Designing a minibinder against ComK

The target is the competence protein ComK from Sporosarcina: MTYNKKLILTTEASIILPHYSDNGELHSKYMDGDNYRLVPMKPTDLIDLNLRMAGTSLKGAVECARNLLGSGTMAPVVISKKHAMYWIPVTSSKLPECIWIAVGHVRKYVASQRGGVRVYLKNGSVVNLTCSYYTFHNRMLRAYSLRCQIESHAEEVRKADGIYEKTYMICKEAGVNYDWKEGKTREPN

The starting binder, 94 residues long, is: SIMKLPFIIFDPDGEIDFYDVKVVKDKDGNVDITIKDKDTGKIVNLSLNLKDPKDTTVKAVFDAVAGEGLSDNEKIILKVVALVLGVKDDDKLN

Predicted complex (target, then binder):
């Protein structure tokens, strides 16, 4: 596989994995559409470059996400609001070898038998991660919460005649029926 | 008026469902709701009248579309749309 000079992450970019060159240098292997590309840049540096090209930085994007979501580690970052490019760190954004995933490319994720998580991308690719299902699920939720907050803030600034745009995020509960029930004739107490 | 309401619904089994929802309300209170599942392409079209939303209940909205055979996700979407349009929620959602 030959190294590529394409450092710009487009909407087709789905996952960035660490890749060690023959001489042990940390580079990246990222999926662009259906194909991996090798680039001579560390995973977290590749994310930071794209954030800087969008007018911010990894540090700035993390601070923005923490301001909107509250304090916490492993904050999602937005590379492009216009193109809905939201990325999550799988391990730690402080690690140069961090795995990064574009949440818009994730179709589903399930717990694996060995305690990790199996992630199914919309293009049919499967990635096995060592983090728990719960950890990955929480990061996905935080990323979509960030998207909802950013889109809600933009809606407050933009007033359109008769046009209203707002994204809704709903987390379904296990074992709950989502039918209309007449009144509260009996309470589960 | 026109509302564009994307929905992202997280299933407890880890599946994520995406819907494009369009709501068109005219001055006579006629409401057309289009719910499009972005993954399957299924389209559900609902029509109802909400001339005075504050005089309508969520139950009445669901009764008006009871014959449509809506999925759980489509019911969730319908309730949110009704609340956005000003229909009173006499019960809290759980």
């Amino acid at each position: 596989m030959t190294y590529n000079k394409k450092l710009i992450l487009t909407t087709e970019a789905s996952i960035i994995l660490p890749h060690y060159s023959d001489n042990g240098e940390l580079h990246s292997k990222y999926m662009d559409g259906d194909n991996y590309r090798l680039v001579p840049m560390k995973p977290t540096d590749l994310i930071d470059l794209n954030l800087r090209m969008a007018g911010t930085s990894l540090k700035g994007a993390v601070e923005c996400a923490r301001n909107l979501l509250g304090s916490g580690t492993m904050a999602p970052v937005v590379i492009s609001k216009k193109h809905a490019m939201y990325w999550i760190p799988v391990t730690s954004s402080k690690l140069p070898e961090c795995i990064w995933i574009a949440v818009g490319h994730v179709r589903k994720y399930v717990a694996s038998q060995r305690g990790g998580v199996r992630v199914y991308l919309k293009n049919g690719s499967v990635v096995n991660l060592t983090c728990s299902y719960y950890t990955f699920h929480n990061r996905m939720l935080r990323a979509y919460s960030l998207r909802c907050q950013i889109e809600s803030h933009a809606e407050e600034v933009r007033k359109a005649d008769g046009i209203y745009e707002k994204t809704y995020m709903i987390c379904k509960e296990a074992g709950v029926n989502y039918d209309w029930k007449e009144g509260k004739t009996r309470e589960p107490n | 008026s026109i509302m564009k309401l994307p929905f992202i619904i997280f299933d407890p089994d880890g599946e994520i469902d995406f819907y494009d929802v369009k709501v068109v309300k005219d001055k006579d209170g006629n409401v057309d709701i289009t719910i499009k599942d972005k993954d399957t392409g299924k389209i559900v079209n609902l029509s109802l009248n909400l001339k005075d939303p504050k005089d309508t209940t969520v139950k009445a909205v669901f009764d008006a579309v009871a014959g449509e055979g809506l999925s759980d996700n489509e019911k969730i979407i319908l309730k949110v749309v009704a609340l956005v349009l000003g229909v009173k929620d006499d019960d809290k959602l759980n």

The site combines target strands, around Arg107 to Val110 and Tyr164 to Lys172, with a helical face bearing Leu141, Tyr144 and Arg147. Residues numbered above 100 are the target's, and all others named here are the binder's. Every structure and outcome reflects a computed view of the interface, not a laboratory measurement. The starting binder, our first running best, has no reliable predicted placement on ComK.

1. Is the P6E design a better binder than the running best? Yes, it is predicted to be far better, and the substitution is kept. Glu6, in the binder's first strand, forms a salt bridge with Arg147 and a hydrogen bond to Thr167, despite the like charge of nearby Glu151. Its backbone pairs with Lys166 and Tyr168. Proline has no amide hydrogen to donate, so the gain plausibly comes from both strand pairing and the new side chain.

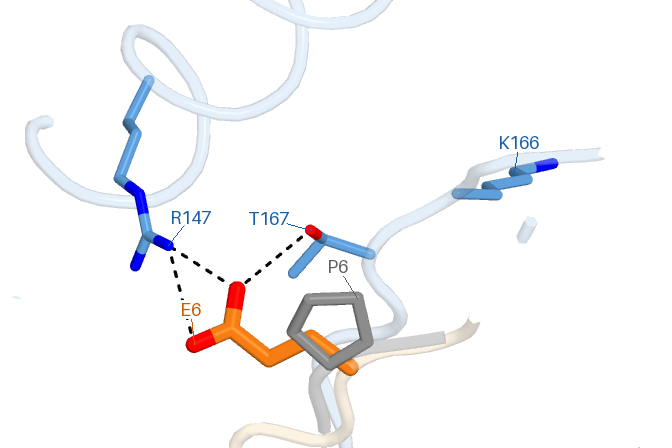
P6E beside Arg147, Lys166 and Thr167, with the old side chain gray, the new one orange and target residues blue. In every panel, a dashed line is a polar contact in that particular model; the discussion ignores those that don't recur across predictions.

2. Is V80H a poorer binder? No, it is predicted to be about equivalent, and the running best stands. Val80, in the binder's second helix, rests against Tyr168, whereas the more polar histidine only grazes it. This contact alone seems to carry little weight.

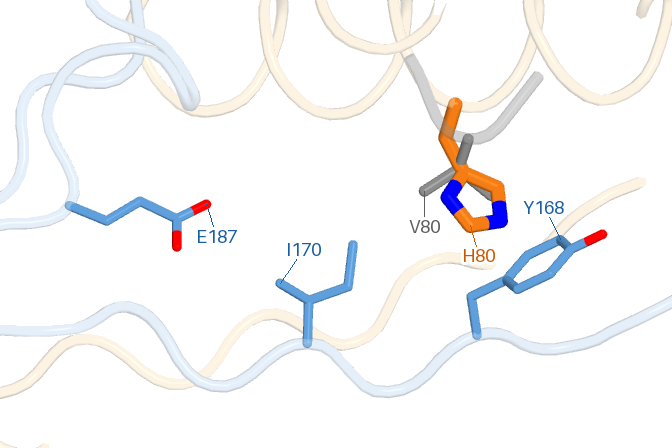
V80H with target residues Tyr168, Ile170 and Glu187.

3. Does F7V+F10M+K75E help, hurt or make no difference? It hurts predicted binding greatly, and the binder can no longer be placed reliably. In the running best, Phe7 lies against Tyr168 and Ile170, while Phe10 nestles among His137, Leu141, Tyr144, Met169 and Cys171. Lys75, in the second helix, only brushes Tyr178. Losing the first strand's aromatic rings is the likelier cause, though no substitution is isolated.

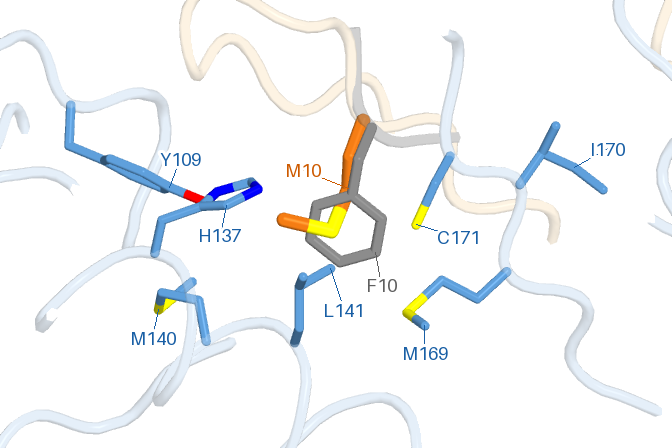
F10M amid target residues including His137, Leu141, Met169 and Cys171.

4. What is the verdict on F7W? Unfavourable, with much weaker predicted binding. No dependable binding arrangement emerges. Tryptophan is still aromatic, so the space beside Tyr168 and Ile170 may suit phenylalanine's shape and exclude a larger ring system.

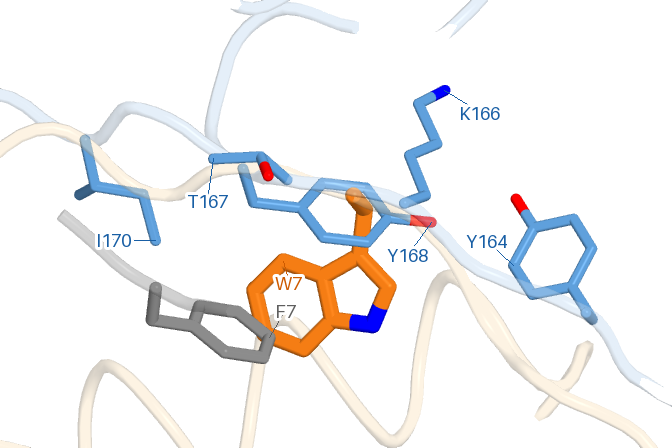
F7W laid onto the earlier design's pose, near target residues Lys166, Tyr168 and Ile170.

5. What happens to binding with K4L+P12D+D55K? It is predicted to increase, and all three are carried forward. Leu4 keeps the first strand's backbone bonds to Tyr164 and Lys166 and adds hydrophobic contact with Ile163. In the loops, Asp12 touches only Ala174, where proline also met Lys172 and Glu173, and position 55 has no lasting target contact either way. Elsewhere, Leu5 gains contact with Lys166, and Glu15 a salt bridge with Arg107. The credit belongs to the set.

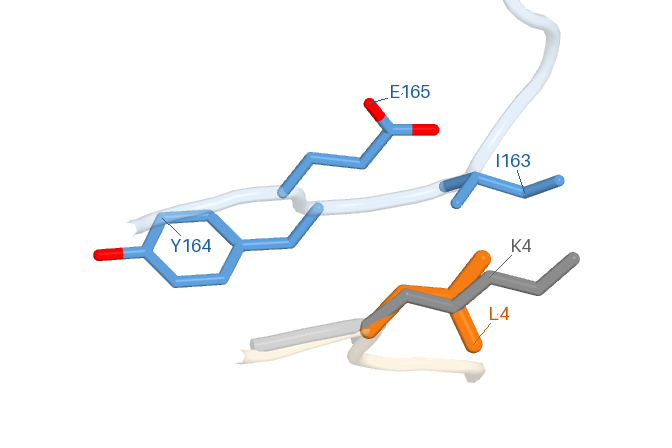
K4L beside target residues Ile163, Tyr164 and Glu165.

6. Does E6D+I8V make the binder bind better? No, it is predicted to bind far worse. Each first-strand side chain loses a carbon. Asp6 still pairs with Arg147 but drops the hydrogen bond to Thr167, and Val8 keeps Tyr144 but gives up Thr167 and Met169. Backbone pairing survives, which suggests that side-chain reach matters at one or both positions.

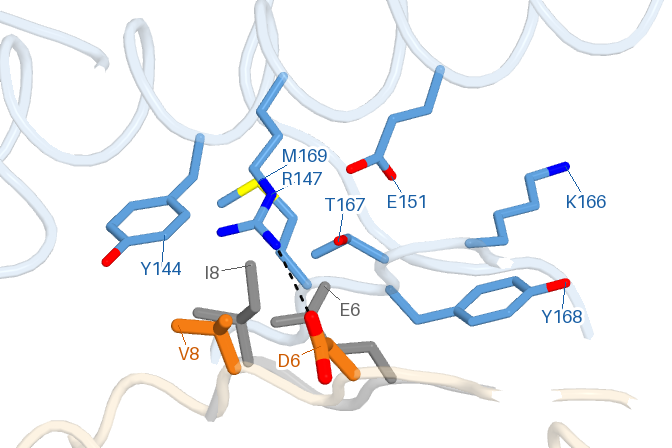
E6D+I8V with target residues including Tyr144, Arg147, Thr167 and Met169.

7. Is F10L an improvement on the running best? No, it is modelled as a far poorer binder, with no trustworthy placement. Leucine is hydrophobic too, but it probably cannot fill the space among Leu141, Tyr144, Met169 and Cys171 as the broad, flat ring of Phe10 does.

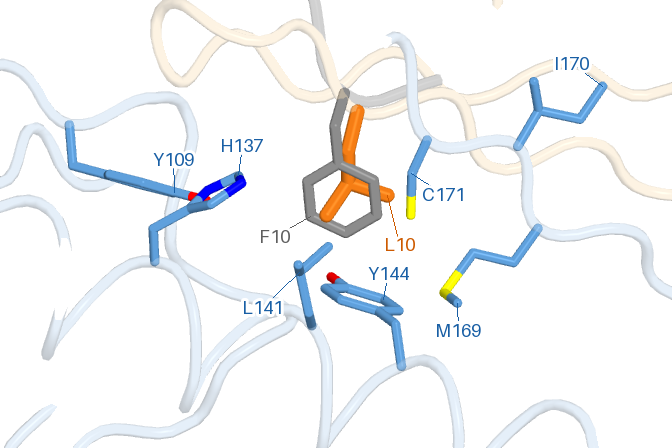
F10L among target residues including Leu141, Tyr144, Met169 and Cys171.

8. Is E15D a poorer binder of the target? Yes, it is predicted to be poorer. Glu15, in the second strand, forms a salt bridge with Arg107 and leans on Lys108, while aspartate keeps only the Lys108 contact. The lost bridge need not be the whole cause, since aspartate also tends to sit poorly in strands.

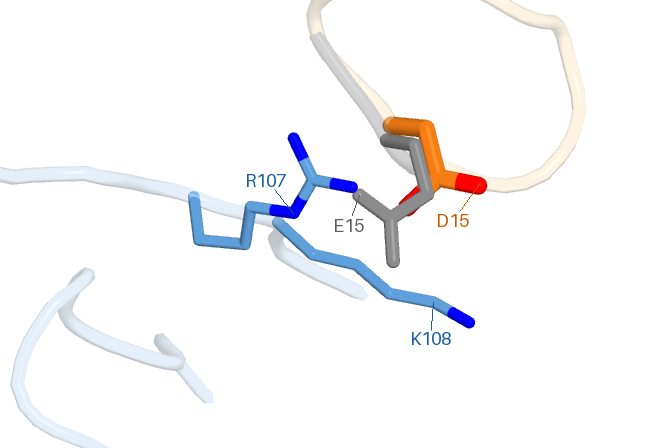
E15D beside target residues Arg107 and Lys108.

9. Is L5Y+E6L helpful, harmful or neutral? Very harmful to predicted binding. Leu6 retains backbone pairing but cannot make glutamate's polar bonds to Arg147 and Thr167. Tyr5 trades contact with Tyr164 for Glu165, and Ile2 and Leu4 lose their backbone bonds to Tyr164. Both the missing polar bonds and the rearranged start of the strand may contribute.

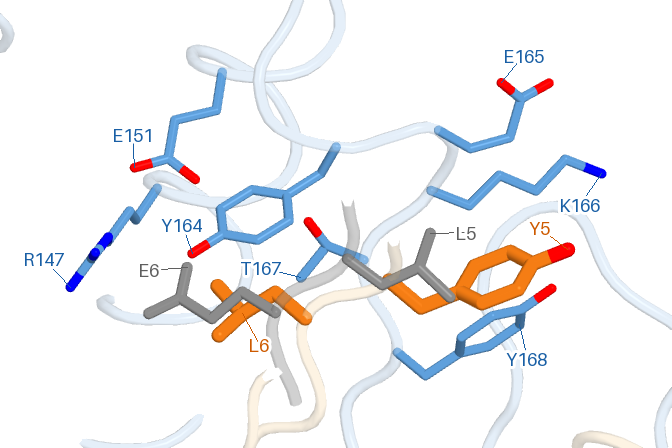
L5Y+E6L with target residues including Arg147, Tyr164, Glu165 and Thr167.

10. How should we judge F10M+E15R+L83F? As strongly unfavourable for predicted binding, with no convincing complex. Methionine removes the Phe10 ring, Arg15 puts a positive charge where glutamate met Arg107 and Lys108, and Phe83 replaces a second-helix leucine with no regular target contact. Given F10L, the missing ring could suffice, though charge repulsion may add to it.

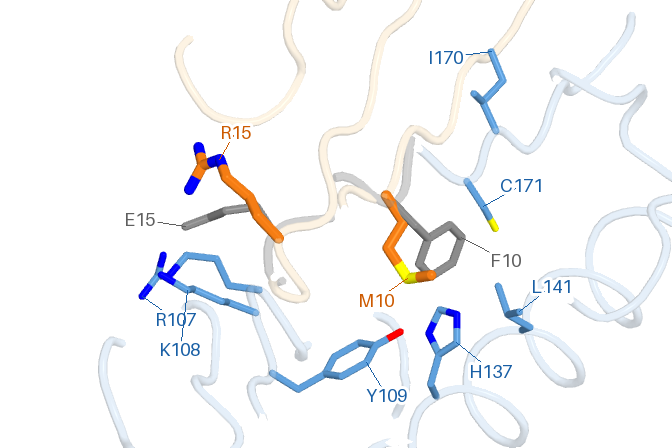
F10M+E15R laid onto the earlier design's pose, near target residues Arg107, Lys108, Leu141 and Cys171.

11. If we introduce D12S, what happens to binding? It is predicted to decrease. This loop position loses its contact with Ala174, and serine merely skims Tyr133 and Lys172. Neighbouring Asp11 also loses its salt bridge with Lys172, so Asp12 may help hold the loop in a useful shape.

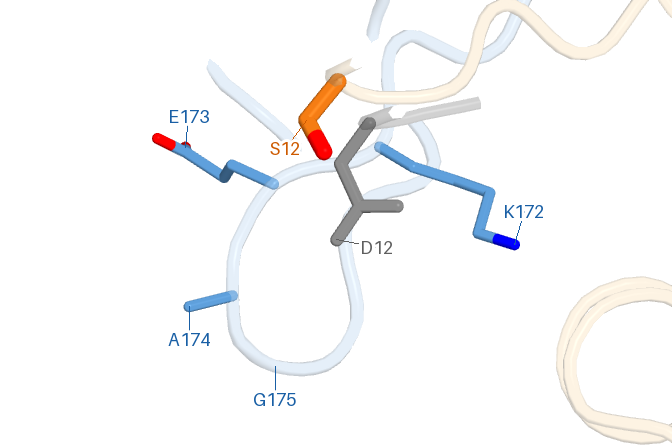
D12S beside target residues Lys172, Glu173, Ala174 and Gly175.

12. Does E6V improve binding? No, modelled binding is far worse. Valine suits strands, and it keeps the backbone bonds and the packing against Thr167. It lacks the Arg147 salt bridge and the Thr167 hydrogen bond, which suggests that glutamate offers much more than relief from proline.

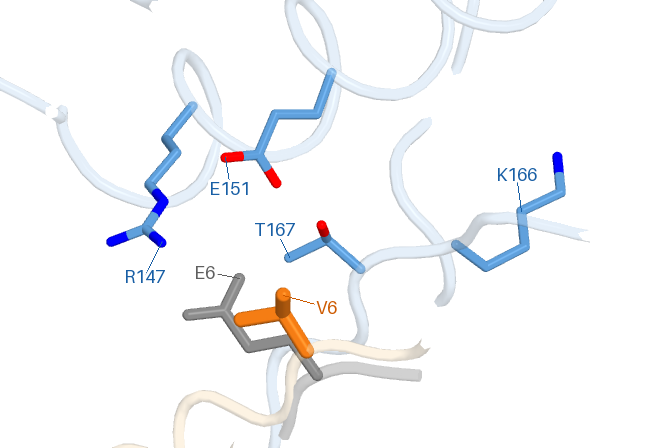
E6V with target residues Arg147, Glu151, Lys166 and Thr167.

13. Does G14F+V84W give a better binder than the running best? No, the prediction is a poorer one. Phe14 keeps the second strand's backbone bond to Tyr109 and adds contact with Val110 and Tyr133. In the second helix, Trp84 reaches Tyr164, where valine hardly met Tyr168. These added contacts do not explain the decline.

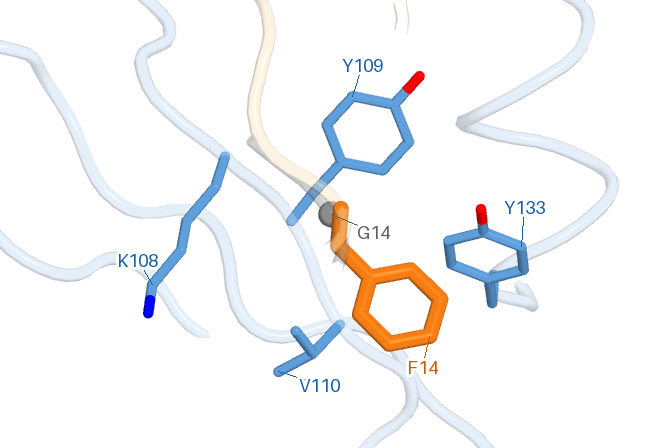
G14F among target residues Lys108, Tyr109, Val110 and Tyr133.

14. Is L5Q+E15S a poorer binder? No, it is predicted to be better, and it becomes the running best. Gln5 keeps Tyr168 but lets go of Tyr164 and Lys166, and Ser15 keeps Lys108 without the Arg107 bridge. Meanwhile Ile9 settles against Ile170, Val84 against Tyr168, and Asp12 bonds to the backbone of Gly175. A small adjustment across the interface may outweigh the local losses, but neither substitution can claim it alone.

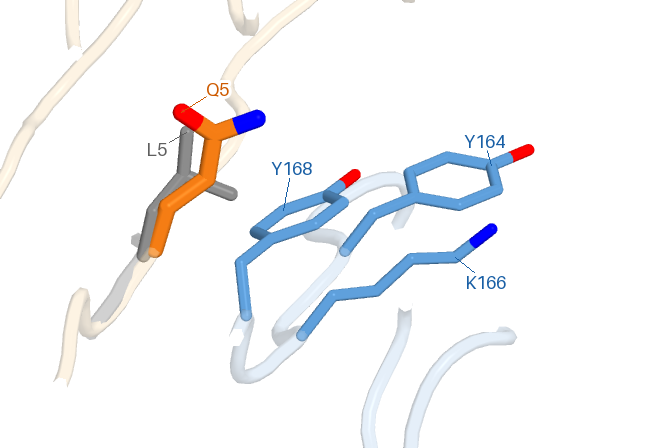
L5Q beside target residues Tyr164, Lys166 and Tyr168.

15. Does F7Y+I8V+V80L help, hurt or leave things level? It hurts predicted binding badly. Tyr7 touches the same residues as phenylalanine but brings a polar hydroxyl. Val8 loses Thr167, Leu80 keeps Trp180 but loses Tyr168, and the bond from Asp12 to Gly175 disappears. I8V also features in design 6, making it a suspect, although neither design isolates it.

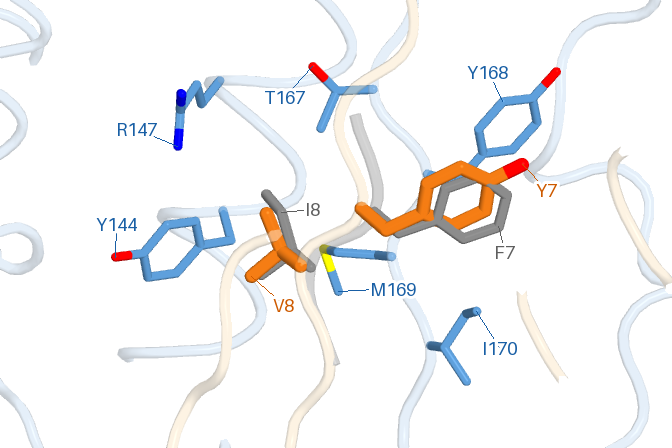
F7Y+I8V with target residues including Tyr144, Thr167, Tyr168 and Ile170.

16. What is the verdict on F10D+D12N+D13E? Unfavourable, with far weaker binding expected. The binder sits differently on the target, and Asp10 makes no lasting contact. In the loop, Asn12 leaves Lys172 and Gly175 for Ala111 and Tyr133, while Glu13 forms a salt bridge with Lys108. The cost of burying a charge in the largely hydrophobic Phe10 pocket may drive the shift.

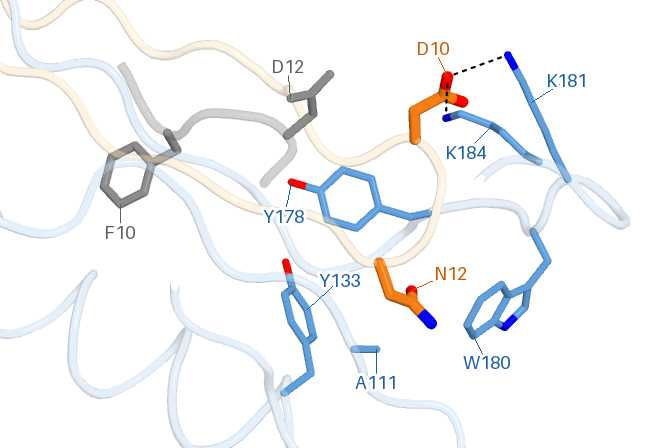
F10D+D12N with the old binder laid onto the new pose, near target residues Ala111, Tyr133, Tyr178 and Trp180.

17. What does I8W+S15D do to binding? It is predicted to fall sharply. Trp8 keeps Tyr144 and Thr167 and spreads to Arg147, Cys148, Glu151 and Met169, while Asp15 still touches Lys108. However, Phe10 loses His137, Asp11 its bridge to Lys172, and Asp12 its bond to Gly175. The bulky ring may displace the strand's far end, and aspartate may again suit position 15 poorly.

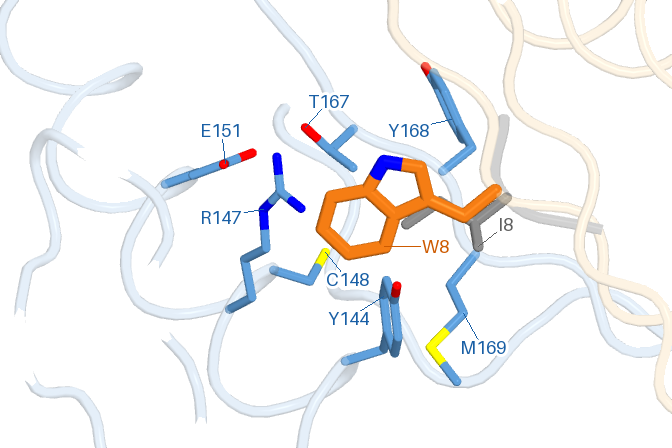
I8W among target residues including Tyr144, Arg147, Cys148 and Met169.

The best overall is design 14, which carries K4L+L5Q+E15S together with P6E+P12D+D55K and is predicted to bind far better than the start: SIMLQEFIIFDDDGSIDFYDVKVVKDKDGNVDITIKDKDTGKIVNLSLNLKDPKKTTVKAVFDAVAGEGLSDNEKIILKVVALVLGVKDDDKLN

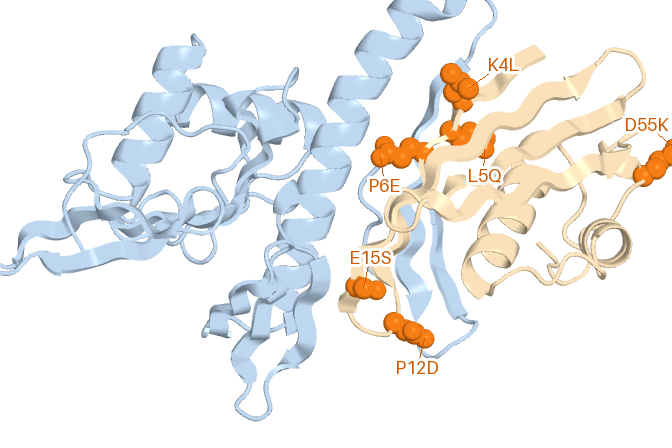
The whole final complex, with the target pale blue, the binder pale orange and side chains that differ from the start as orange spheres.

What, then, does ComK want from a binder? The predictions favour a strand that pairs with the target backbone from Tyr164 to Lys172. Along it, they favour glutamate at position 6 for Arg147 and Thr167, phenylalanine at 7 against Tyr168 and Ile170, and phenylalanine at 10 between the target's helix and strand. Isoleucine at 8 also appears preferred, though only combined substitutions support this. Aspartate at 12 suits the loop beside Lys172, and serine serves at 15 without a salt bridge. Ile76, Val80 and Val84 add hydrophobic cover from the second helix, with some latitude at 80.

The predictions disfavour proline or a hydrophobic side chain at 6, tryptophan at 7, loss of the ring at 10, serine at 12 and aspartate at 15. Designs with large aromatics at 8, or at 14 and 84, touch more of the target at those positions yet are predicted to bind less well, so fit appears to matter more than bulk.